# Antibody Fv designs against an Actinomycetes PqqD family protein

Target, a PqqD family protein (possibly one domain): MRTTPAPGVTSRILENGHLELFVGDTGRRLQWGRVSAAVWIALRQHRGQCTAAADMLADLWDIDRINMRTEVEIRVDEWCDAGLMCRERD

Starting Fv, each chain numbered sequentially: VH: EVQLVQSGAEVKKPGDSLKISCKGSGYIFTSYFIGWVRQKPGKGLEWMGIIYPSRDIIRYSPSSLGQVSISVDKSISTAYLQWSSLKASDTAMYYCARMGGDRISEGPNEMNDYWGQGTLVTVSS VL: QSVLTQPPSVSAAPGQKVTISCSGSNSNLGIFIASWYQQLPETAPKLLIYEYDIRPSGIPDRFSGSKSGTSATLGITGLQTGDEADYYCGTYELNPLGWVFGTGTKVTVL

A model of the two together, with the target as the first chain:
């Protein structure tokens, strides 16, 4: 599964490590915590490929790969449901 | 106003089943984790687990895994903590708490910002 | 299971300052932010400090927080008898993914 940020969505990491997404069309600013920030960054680093991003984070943090893949999937689902991210199937 | 209202105190015997509840109001229930916290008499706070109601995703502490069940009924904005067979060592105060986690929320994240009043469970023969 | 270590107790005279440490690890305070909870006798815990050093509305400024590395610190200045309570730090934990509370610190006003 491959993902991309939705059109008009920009991101930054706040001073406290949280992820902020800005929706240009509506002017909304939405925040997530540090795990979500790391997931968002990892997806950008791995060209939106969920498994590759999850496995890198699992190795970095020394946690179970299946658990990390689940955490990535949860966040991707939420971002897609909110119109902040788009999915593309292989 | 955000509120978490728990079911009343329970007096039980070893071997009894029990299901206690935590009803959330004043916020979008599916947008936050609900955590369960145990406090045995004279002891500190012990995190038992959390549930993400939107997807029924549950994380248990190592000491709670296989000992209790956490669930939700989203239609009535209520979380549950359930035992199939109580032990005397289950005697404790049980709190639910809303946790912002790292999710889409209107409130601050990564904290337990609202707490239920507690449910005292006494298990004795 | 991961533990956030706190001193079991601290005490001081009214008007004095106490500090409470919370020692964690890379899998919790090294990544996540701390929050602090006050539990007055016979009551539910309440949020006292979040994001290391931010007070919710209604918490007096004599409560303060700070961080250093994998540790967090709660400070209470101008100690009052109403501050006698148990204090807990808390944060996310990665391994396993969940939450963790500190061991708790009883504050006694002499």
């Amino acid at each position: 599964m491959r993902t991309t940020p939705a059109p008009g969505v920009t991101s930054r990491i706040l001073e406290n490590g949280h992820l902020e997404l800005f929706v240009g069309d509506t002017g909304r600013r939405l925040q997530w915590g540090r795990v979500s920030a790391a997931v968002w960054i990892a997806l950008r680093q791995h060209r939106g490929q969920c498994t590759a991003a999850a496995d890198m984070l699992a190795d970095l943090w020394d946690i179970d790969r299946i658990n990390m893949r689940t955490e990535v999937e949860i966040r991707v689902d939420e971002w897609c449901d909110a119109g902040l991210m788009c999915r593309e199937r292989d | 106003e955000v509120q978490l209202v728990q079911s009343g105190a329970e007096v039980k015997k070893p071997g009894d089943s029990l299901k206690i509840s935590c009803k959330g109001s004043g916020y979008i229930f599916t947008s936050y984790f609900i955590g369960w916290v145990r406090q045995k008499p004279g002891k500190g706070l012990e995190w038992m687990g959390i549930i993400y109601p939107s997807r029924d995703i549950i994380r248990y502490s190592p000491s709670s895994l296989g000992q209790v069940s956490i669930s939700v009924d989203k239609s009535i904005s209520t979380a549950y903590l359930q035992w199939s067979s109580l032990k005397a060592s289950d005697t404790a105060m049980y709190y639910c708490a809303r946790m912002g986690g790292d999710r889409i929320s209107e409130g601050p994240n990564e904290m337990n910002d609202y707490w239920g009043q507690g449910t005292l469970v006494t298990v004795s023969s | 299971q991961s533990v956030l270590t706190q001193p079991p107790s601290v005490s001081a005279a009214p008007g004095q300052k106490v500090t409470i440490s919370c020692s964690g690890s890379n899998s919790n305070l090294g990544i996540f932010i701390a929050s602090w909870y006050q539990q007055l006798p016979e009551t539910a815990p309440k949020l006292l400090i979040y994001e290391y050093d931010i007070r919710p509305s209604g918490i007096p400024d004599r409560f303060s927080g700070s961080k250093s590395g994998t540790s967090a610190t709660l400070g209470i200045t101008g100690l009052q008898t109403g501050d006698e309570a148990d204090y807990y730090c808390g944060t996310y934990e990665l391994n396993p993914l969940g939450w963790v509370f500190g061991t708790g610190t009883k504050v006694t006003v002499l």

Nothing was measured: all structures and binding effects here are computed predictions.

## Step 1. Heavy Gly107

With asparagine in place of heavy Gly107, the variant was predicted to bind more strongly than the starting design, and was carried forward. Neither residue, in CDR-H3, touched the target steadily, so any effect was probably indirect, perhaps through a less flexible loop. Elsewhere, heavy Arg55 gained a salt bridge to target Glu73.

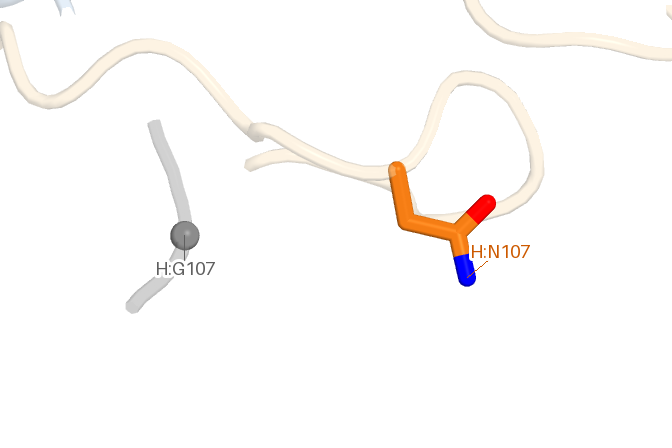
Asparagine in place of heavy Gly107, old binder overlaid on the new pose, with old side chains gray, new ones orange and target residues blue (none near enough here). Only one of the repeated predictions is pictured each time, with dashes for its possible hydrogen bonds; a bond that most other predictions lack is treated as absent in the text.

## Step 2. Heavy Ile104

With valine in place of heavy Ile104, predicted binding worsened. Isoleucine packed against target His18, Gln31 and Trp32. Valine kept the backbone hydrogen bond and packing with Gln31 but, one carbon shorter, apparently could not reach the two rings. Like every variant that brought no gain, it was dropped.

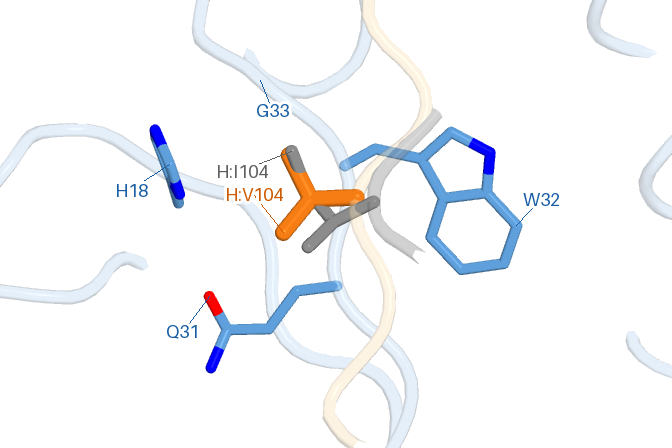
Valine in place of heavy Ile104, with target His18, Gln31 and Trp32.

## Step 3. Heavy Tyr52 and Glu106

Arginine in place of heavy Tyr52, with glutamine in place of heavy Glu106, diminished modelled affinity versus the best design so far. Arg52 traded packing on target Ile74 for salt bridges to Asp77 and Asp81. Neutral Gln106 lost the salt bridge to target Arg28 and packing on Leu30. Either substitution could have been responsible.

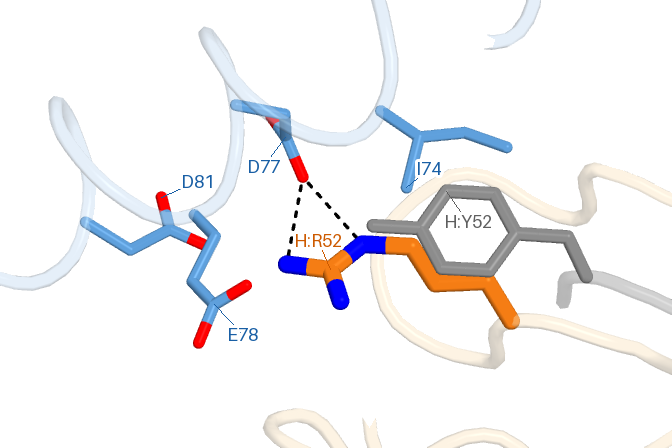
Arginine in place of heavy Tyr52, with target Ile74, Asp77 and Asp81.

## Step 4. Heavy Asp102 and light Tyr52

With threonine in place of heavy Asp102 and aspartate in place of light Tyr52, expected binding was worse. Asp102 had hydrogen-bonded to target Gly33, Val35 and Ser36 and paired with Arg75, while Tyr52 had packed against and hydrogen-bonded to target Arg34. The variant could not be placed reliably, leaving its contacts unknown.

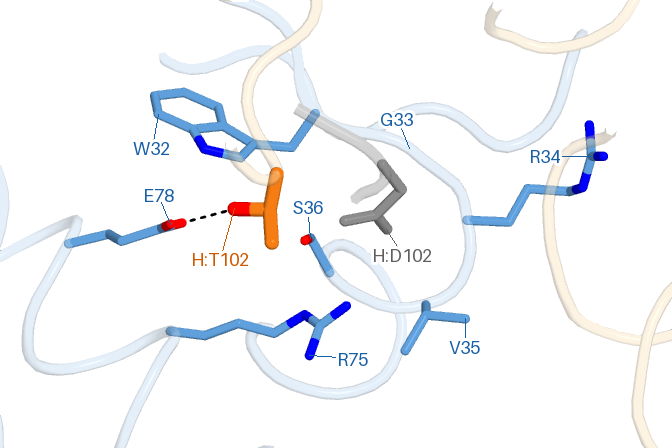
Threonine in place of heavy Asp102, with target Gly33, Val35, Ser36 and Arg75.

## Step 5. Light Ile31 and Tyr52

The model said arginine in place of light Ile31, plus leucine in place of light Tyr52, left binding about level. Arg31 lost the packing on target Trp61 and Ile63, and Leu52 only grazed target Arg34. New bonds from light Glu51 and Asp53 to Arg34 may have compensated.

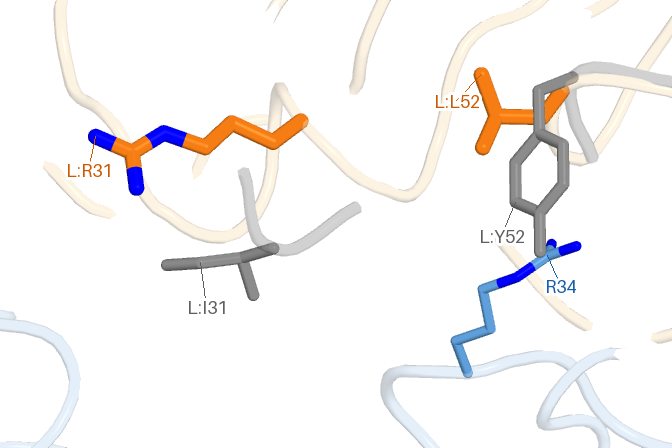
Arginine in place of light Ile31 and leucine in place of light Tyr52, with target Arg34 and the old binder overlaid.

## Step 6. Heavy Tyr52 and light Pro96

Leucine in place of heavy Tyr52, with aspartate in place of light Pro96, gave a weaker predicted binder. Leucine scarcely reached target Ile74, where the tyrosine ring had packed. Position 96 only brushed target Asn67 either way. The lost packing was a plausible cause, though removing proline may also have altered CDR-L3.

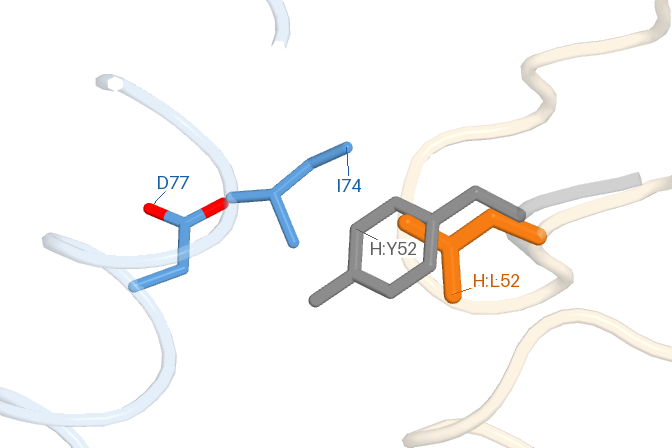
Leucine in place of heavy Tyr52, with target Ile74 and Asp77.

## Step 7. Heavy Arg55 and light Ile31

With serine in place of heavy Arg55 and valine in place of light Ile31, computed binding held steady. Salt bridges to target Glu73 and Asp77 gave way to a hydrogen bond from Ser55 to Asp77, and Val31 lost contact with target Trp61 and Ile63. Neither original side chain seemed essential.

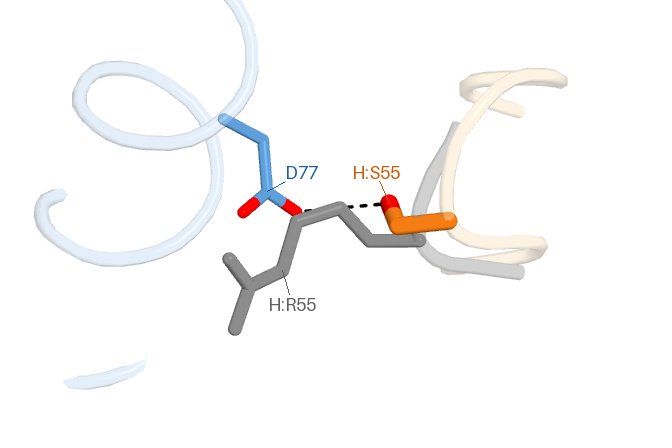
Serine in place of heavy Arg55, with target Asp77 and the old binder overlaid.

## Step 8. Heavy Arg55 and Arg103

Lysine in place of heavy Arg55, with asparagine in place of heavy Arg103, sharply diminished predicted affinity. No dependable pose emerged. Arg103 had packed on target Trp32 and formed a salt bridge with Glu78. Since position 55 had tolerated serine, Asn103 was the likelier cause, although it was not tested alone.

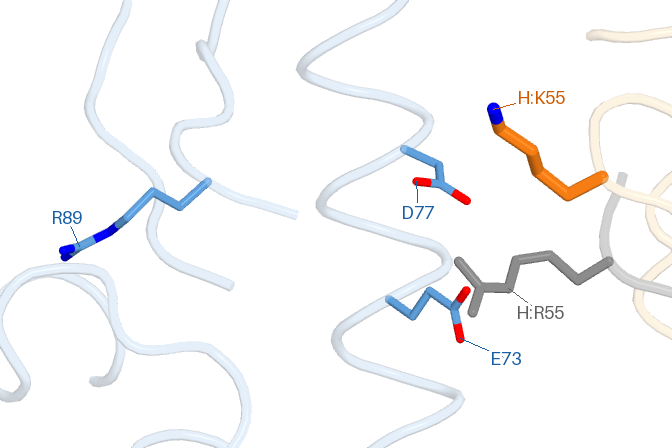
Lysine in place of heavy Arg55, with target Glu73 and Asp77.

## Step 9. Heavy Ile104 and light Asn95

With asparagine in place of heavy Ile104 and lysine in place of light Asn95, modelled binding was far worse, and the pose was uncertain. A polar residue probably suited Ile104's site on target His18 and Trp32 poorly, but Asn95's hydrogen bonds to the backbone of target Asp62 and Asp64 may also have mattered.

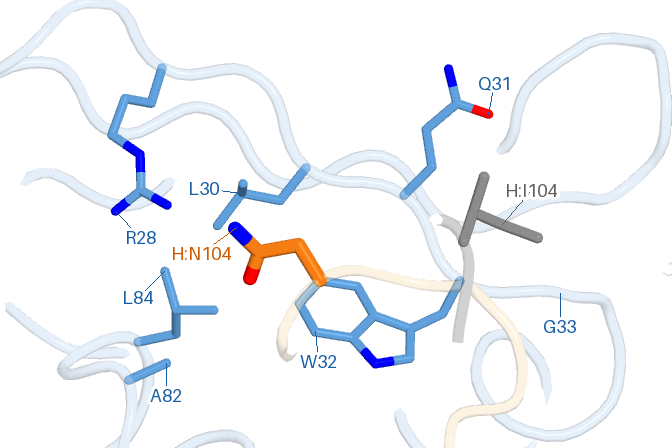
Asparagine in place of heavy Ile104, overlaid on the earlier pose, with target Gln31 and Trp32.

## Step 10. Light Leu97

The model said phenylalanine in place of light Leu97 left binding about the same. Both residues merely skimmed target Asn67 and Glu71, so hydrophobic bulk seemed to offer little beside these polar side chains.

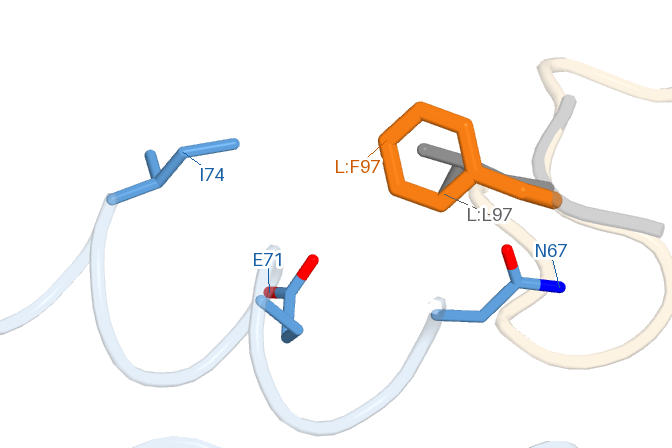
Phenylalanine in place of light Leu97, with target Asn67 and Glu71.

## Step 11. Heavy Asp102 and Glu106

Glycine in place of heavy Asp102, with aspartate in place of heavy Glu106, was predicted to give a weaker binder. Gly102 kept none of the aspartate's bonds, and the shorter Asp106 lost the salt bridge to target Arg28. Heavy Arg103 and Ile104 also lost contacts, suggesting that CDR-H3 had loosened.

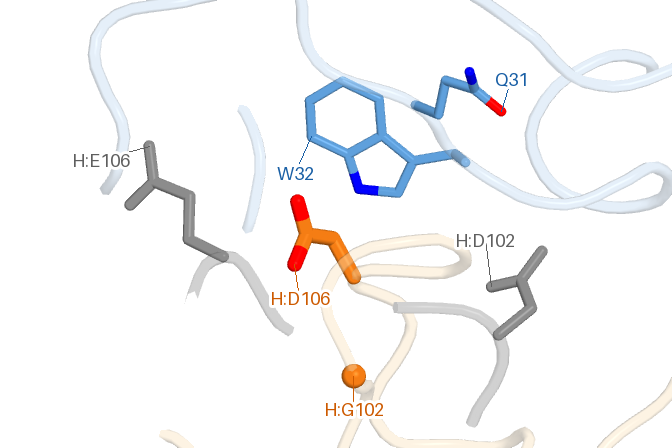
Glycine in place of heavy Asp102 and aspartate in place of heavy Glu106, with target Gln31 and Trp32 and the old binder overlaid.

## Step 12. Light Gly30 and Leu97

With glutamate in place of light Gly30 and tyrosine in place of light Leu97, predicted binding improved, and both were kept. Tyr97 packed on target Asn67 and hydrogen-bonded to Glu71, presumably through the hydroxyl that phenylalanine lacked. Position 30 made no steady contact either way, but an indirect contribution could not be excluded.

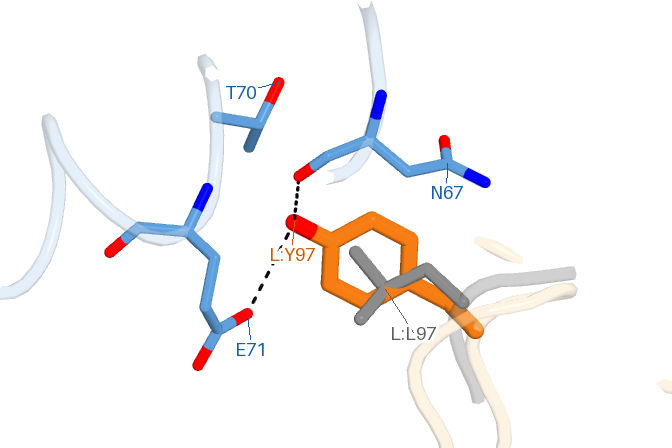
Tyrosine in place of light Leu97, with target Asn67 and Glu71.

## Step 13. Heavy Ile104 and light Glu51

Valine in place of heavy Ile104, with arginine in place of light Glu51, lowered expected affinity. Valine again lost target His18 and Trp32. Arg51 gave up glutamate's salt bridge and hydrogen bond to target Arg34, perhaps repelled by it, and the pose shifted. Valine had hurt alone, so arginine's share was unclear.

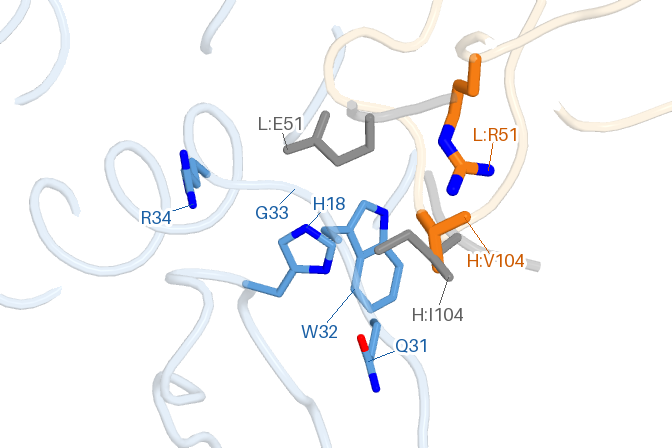
Valine in place of heavy Ile104 and arginine in place of light Glu51, with target His18, Trp32 and Arg34.

## Step 14. Light Ile31

With leucine in place of light Ile31, modelled binding was essentially unaffected. Ile31 no longer touched the target steadily in the best design so far. Leucine packed on target Trp61, but that contact apparently added little.

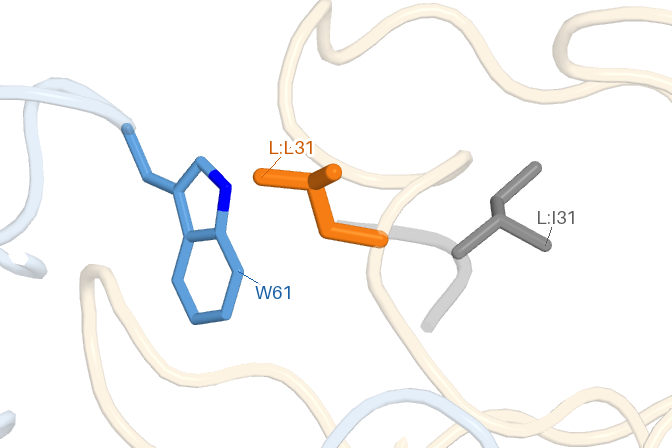
Leucine in place of light Ile31, with target Trp61 and the old binder overlaid.

## Step 15. Heavy Ser54 and light Ile31

The model said lysine in place of heavy Ser54, plus leucine in place of light Ile31, strengthened the interface, and both were kept. Serine had hardly reached target Asp77, whereas the long, positive lysine packed on it and formed a salt bridge with Asp81. Leu31 again met target Trp61 but had been neutral alone, pointing to lysine as the source of the gain. Meanwhile, heavy Arg103 lost its salt bridge to target Glu78.

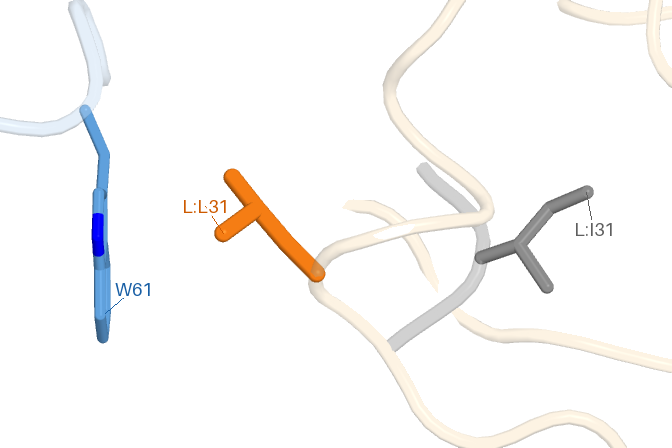
Leucine in place of light Ile31, with target Trp61 and the old binder overlaid.

## Step 16. Heavy Asp102

Glycine in place of heavy Asp102, this time alone, gave a much weaker predicted binder. The backbone-to-backbone hydrogen bond with target Gly33 survived, but the other bonds to Gly33 and Ser36 vanished. The carboxylate probably anchored CDR-H3 at the start of this target helix.

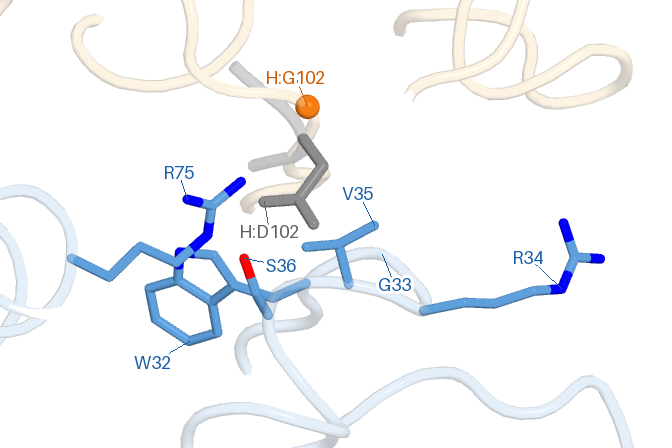
Glycine in place of heavy Asp102, with target Gly33 and Ser36.

## Step 17. Heavy Arg103

With methionine in place of heavy Arg103, computed binding worsened. Methionine kept the packing on target Trp32, added Leu30 and removed a positive charge near Arg28, so the local contacts did not explain the result. Elsewhere, heavy Ile57 lost target Thr70 and light Leu94 lost target Met68.

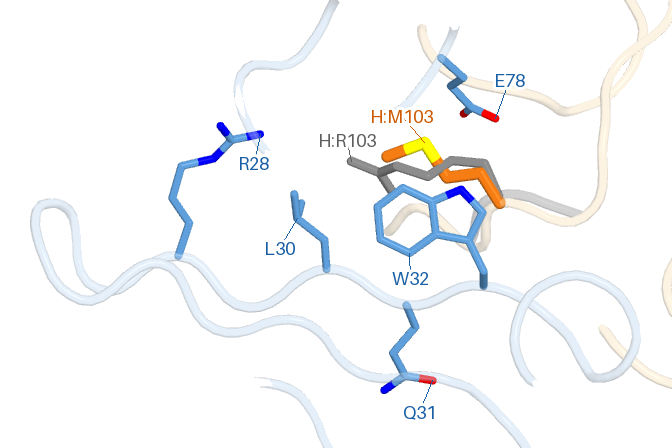
Methionine in place of heavy Arg103, with target Arg28, Leu30 and Trp32.

## Step 18. Heavy Ser31 and Arg103

Lysine in place of heavy Ser31, with methionine in place of heavy Arg103, diminished predicted affinity. Lys31 packed on target Asp81 without a salt bridge, giving up serine's hydrogen bond. Met103 still packed on target Trp32 and, having hurt alone, could have accounted for the decline.

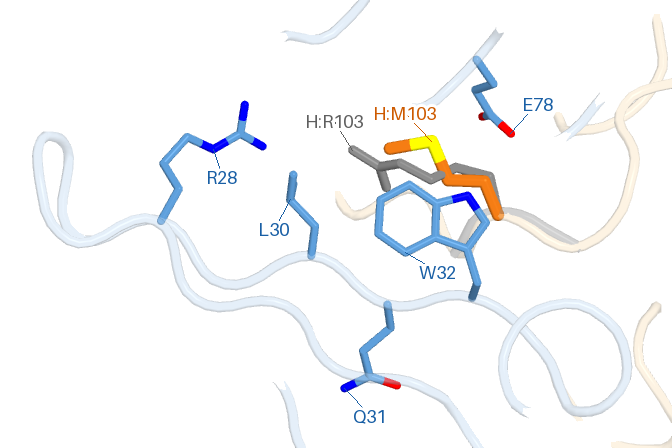
Methionine in place of heavy Arg103, with target Arg28 and Trp32.

## What the predictions favored

The best design came from step 15 and carried heavy Lys54 and Asn107 with light Glu30, Leu31 and Tyr97. It was predicted to bind far better than the starting design, with moderate confidence in its interface.

Final sequence: VH: EVQLVQSGAEVKKPGDSLKISCKGSGYIFTSYFIGWVRQKPGKGLEWMGIIYPKRDIIRYSPSSLGQVSISVDKSISTAYLQWSSLKASDTAMYYCARMGGDRISENPNEMNDYWGQGTLVTVSS VL: QSVLTQPPSVSAAPGQKVTISCSGSNSNLELFIASWYQQLPETAPKLLIYEYDIRPSGIPDRFSGSKSGTSATLGITGLQTGDEADYYCGTYELNPYGWVFGTGTKVTVL

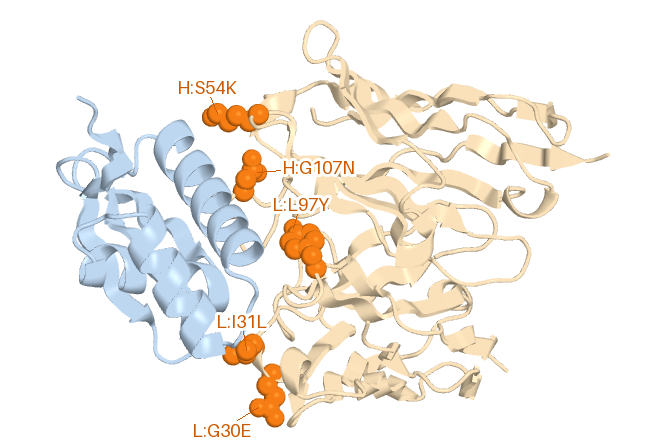
The final complex, target pale blue and binder pale orange, with side chains that differ from the start as orange spheres.

The predictions favored three heavy CDR-H3 residues most clearly: Asp102 to hydrogen-bond with target Gly33 and Ser36, arginine at 103 beside Trp32, and Ile104, a hydrophobic side chain long enough to reach His18 and Trp32.

Along the target's acidic helix, they favored lysine at heavy 54 for Asp81 and, less certainly because the substitutions came in pairs, an aromatic at heavy 52 for Ile74 and a hydrogen-bonding ring at light 97 for Glu71. Paired substitutions also suggested keeping glutamate at heavy 106 and light 51, near target Arg28 and Arg34.

Heavy 55 and light 31 appeared tolerant. The changes to avoid were removing the Asp102 carboxylate, replacing Arg103 with a neutral residue, and shortening Ile104 or, probably, making it polar.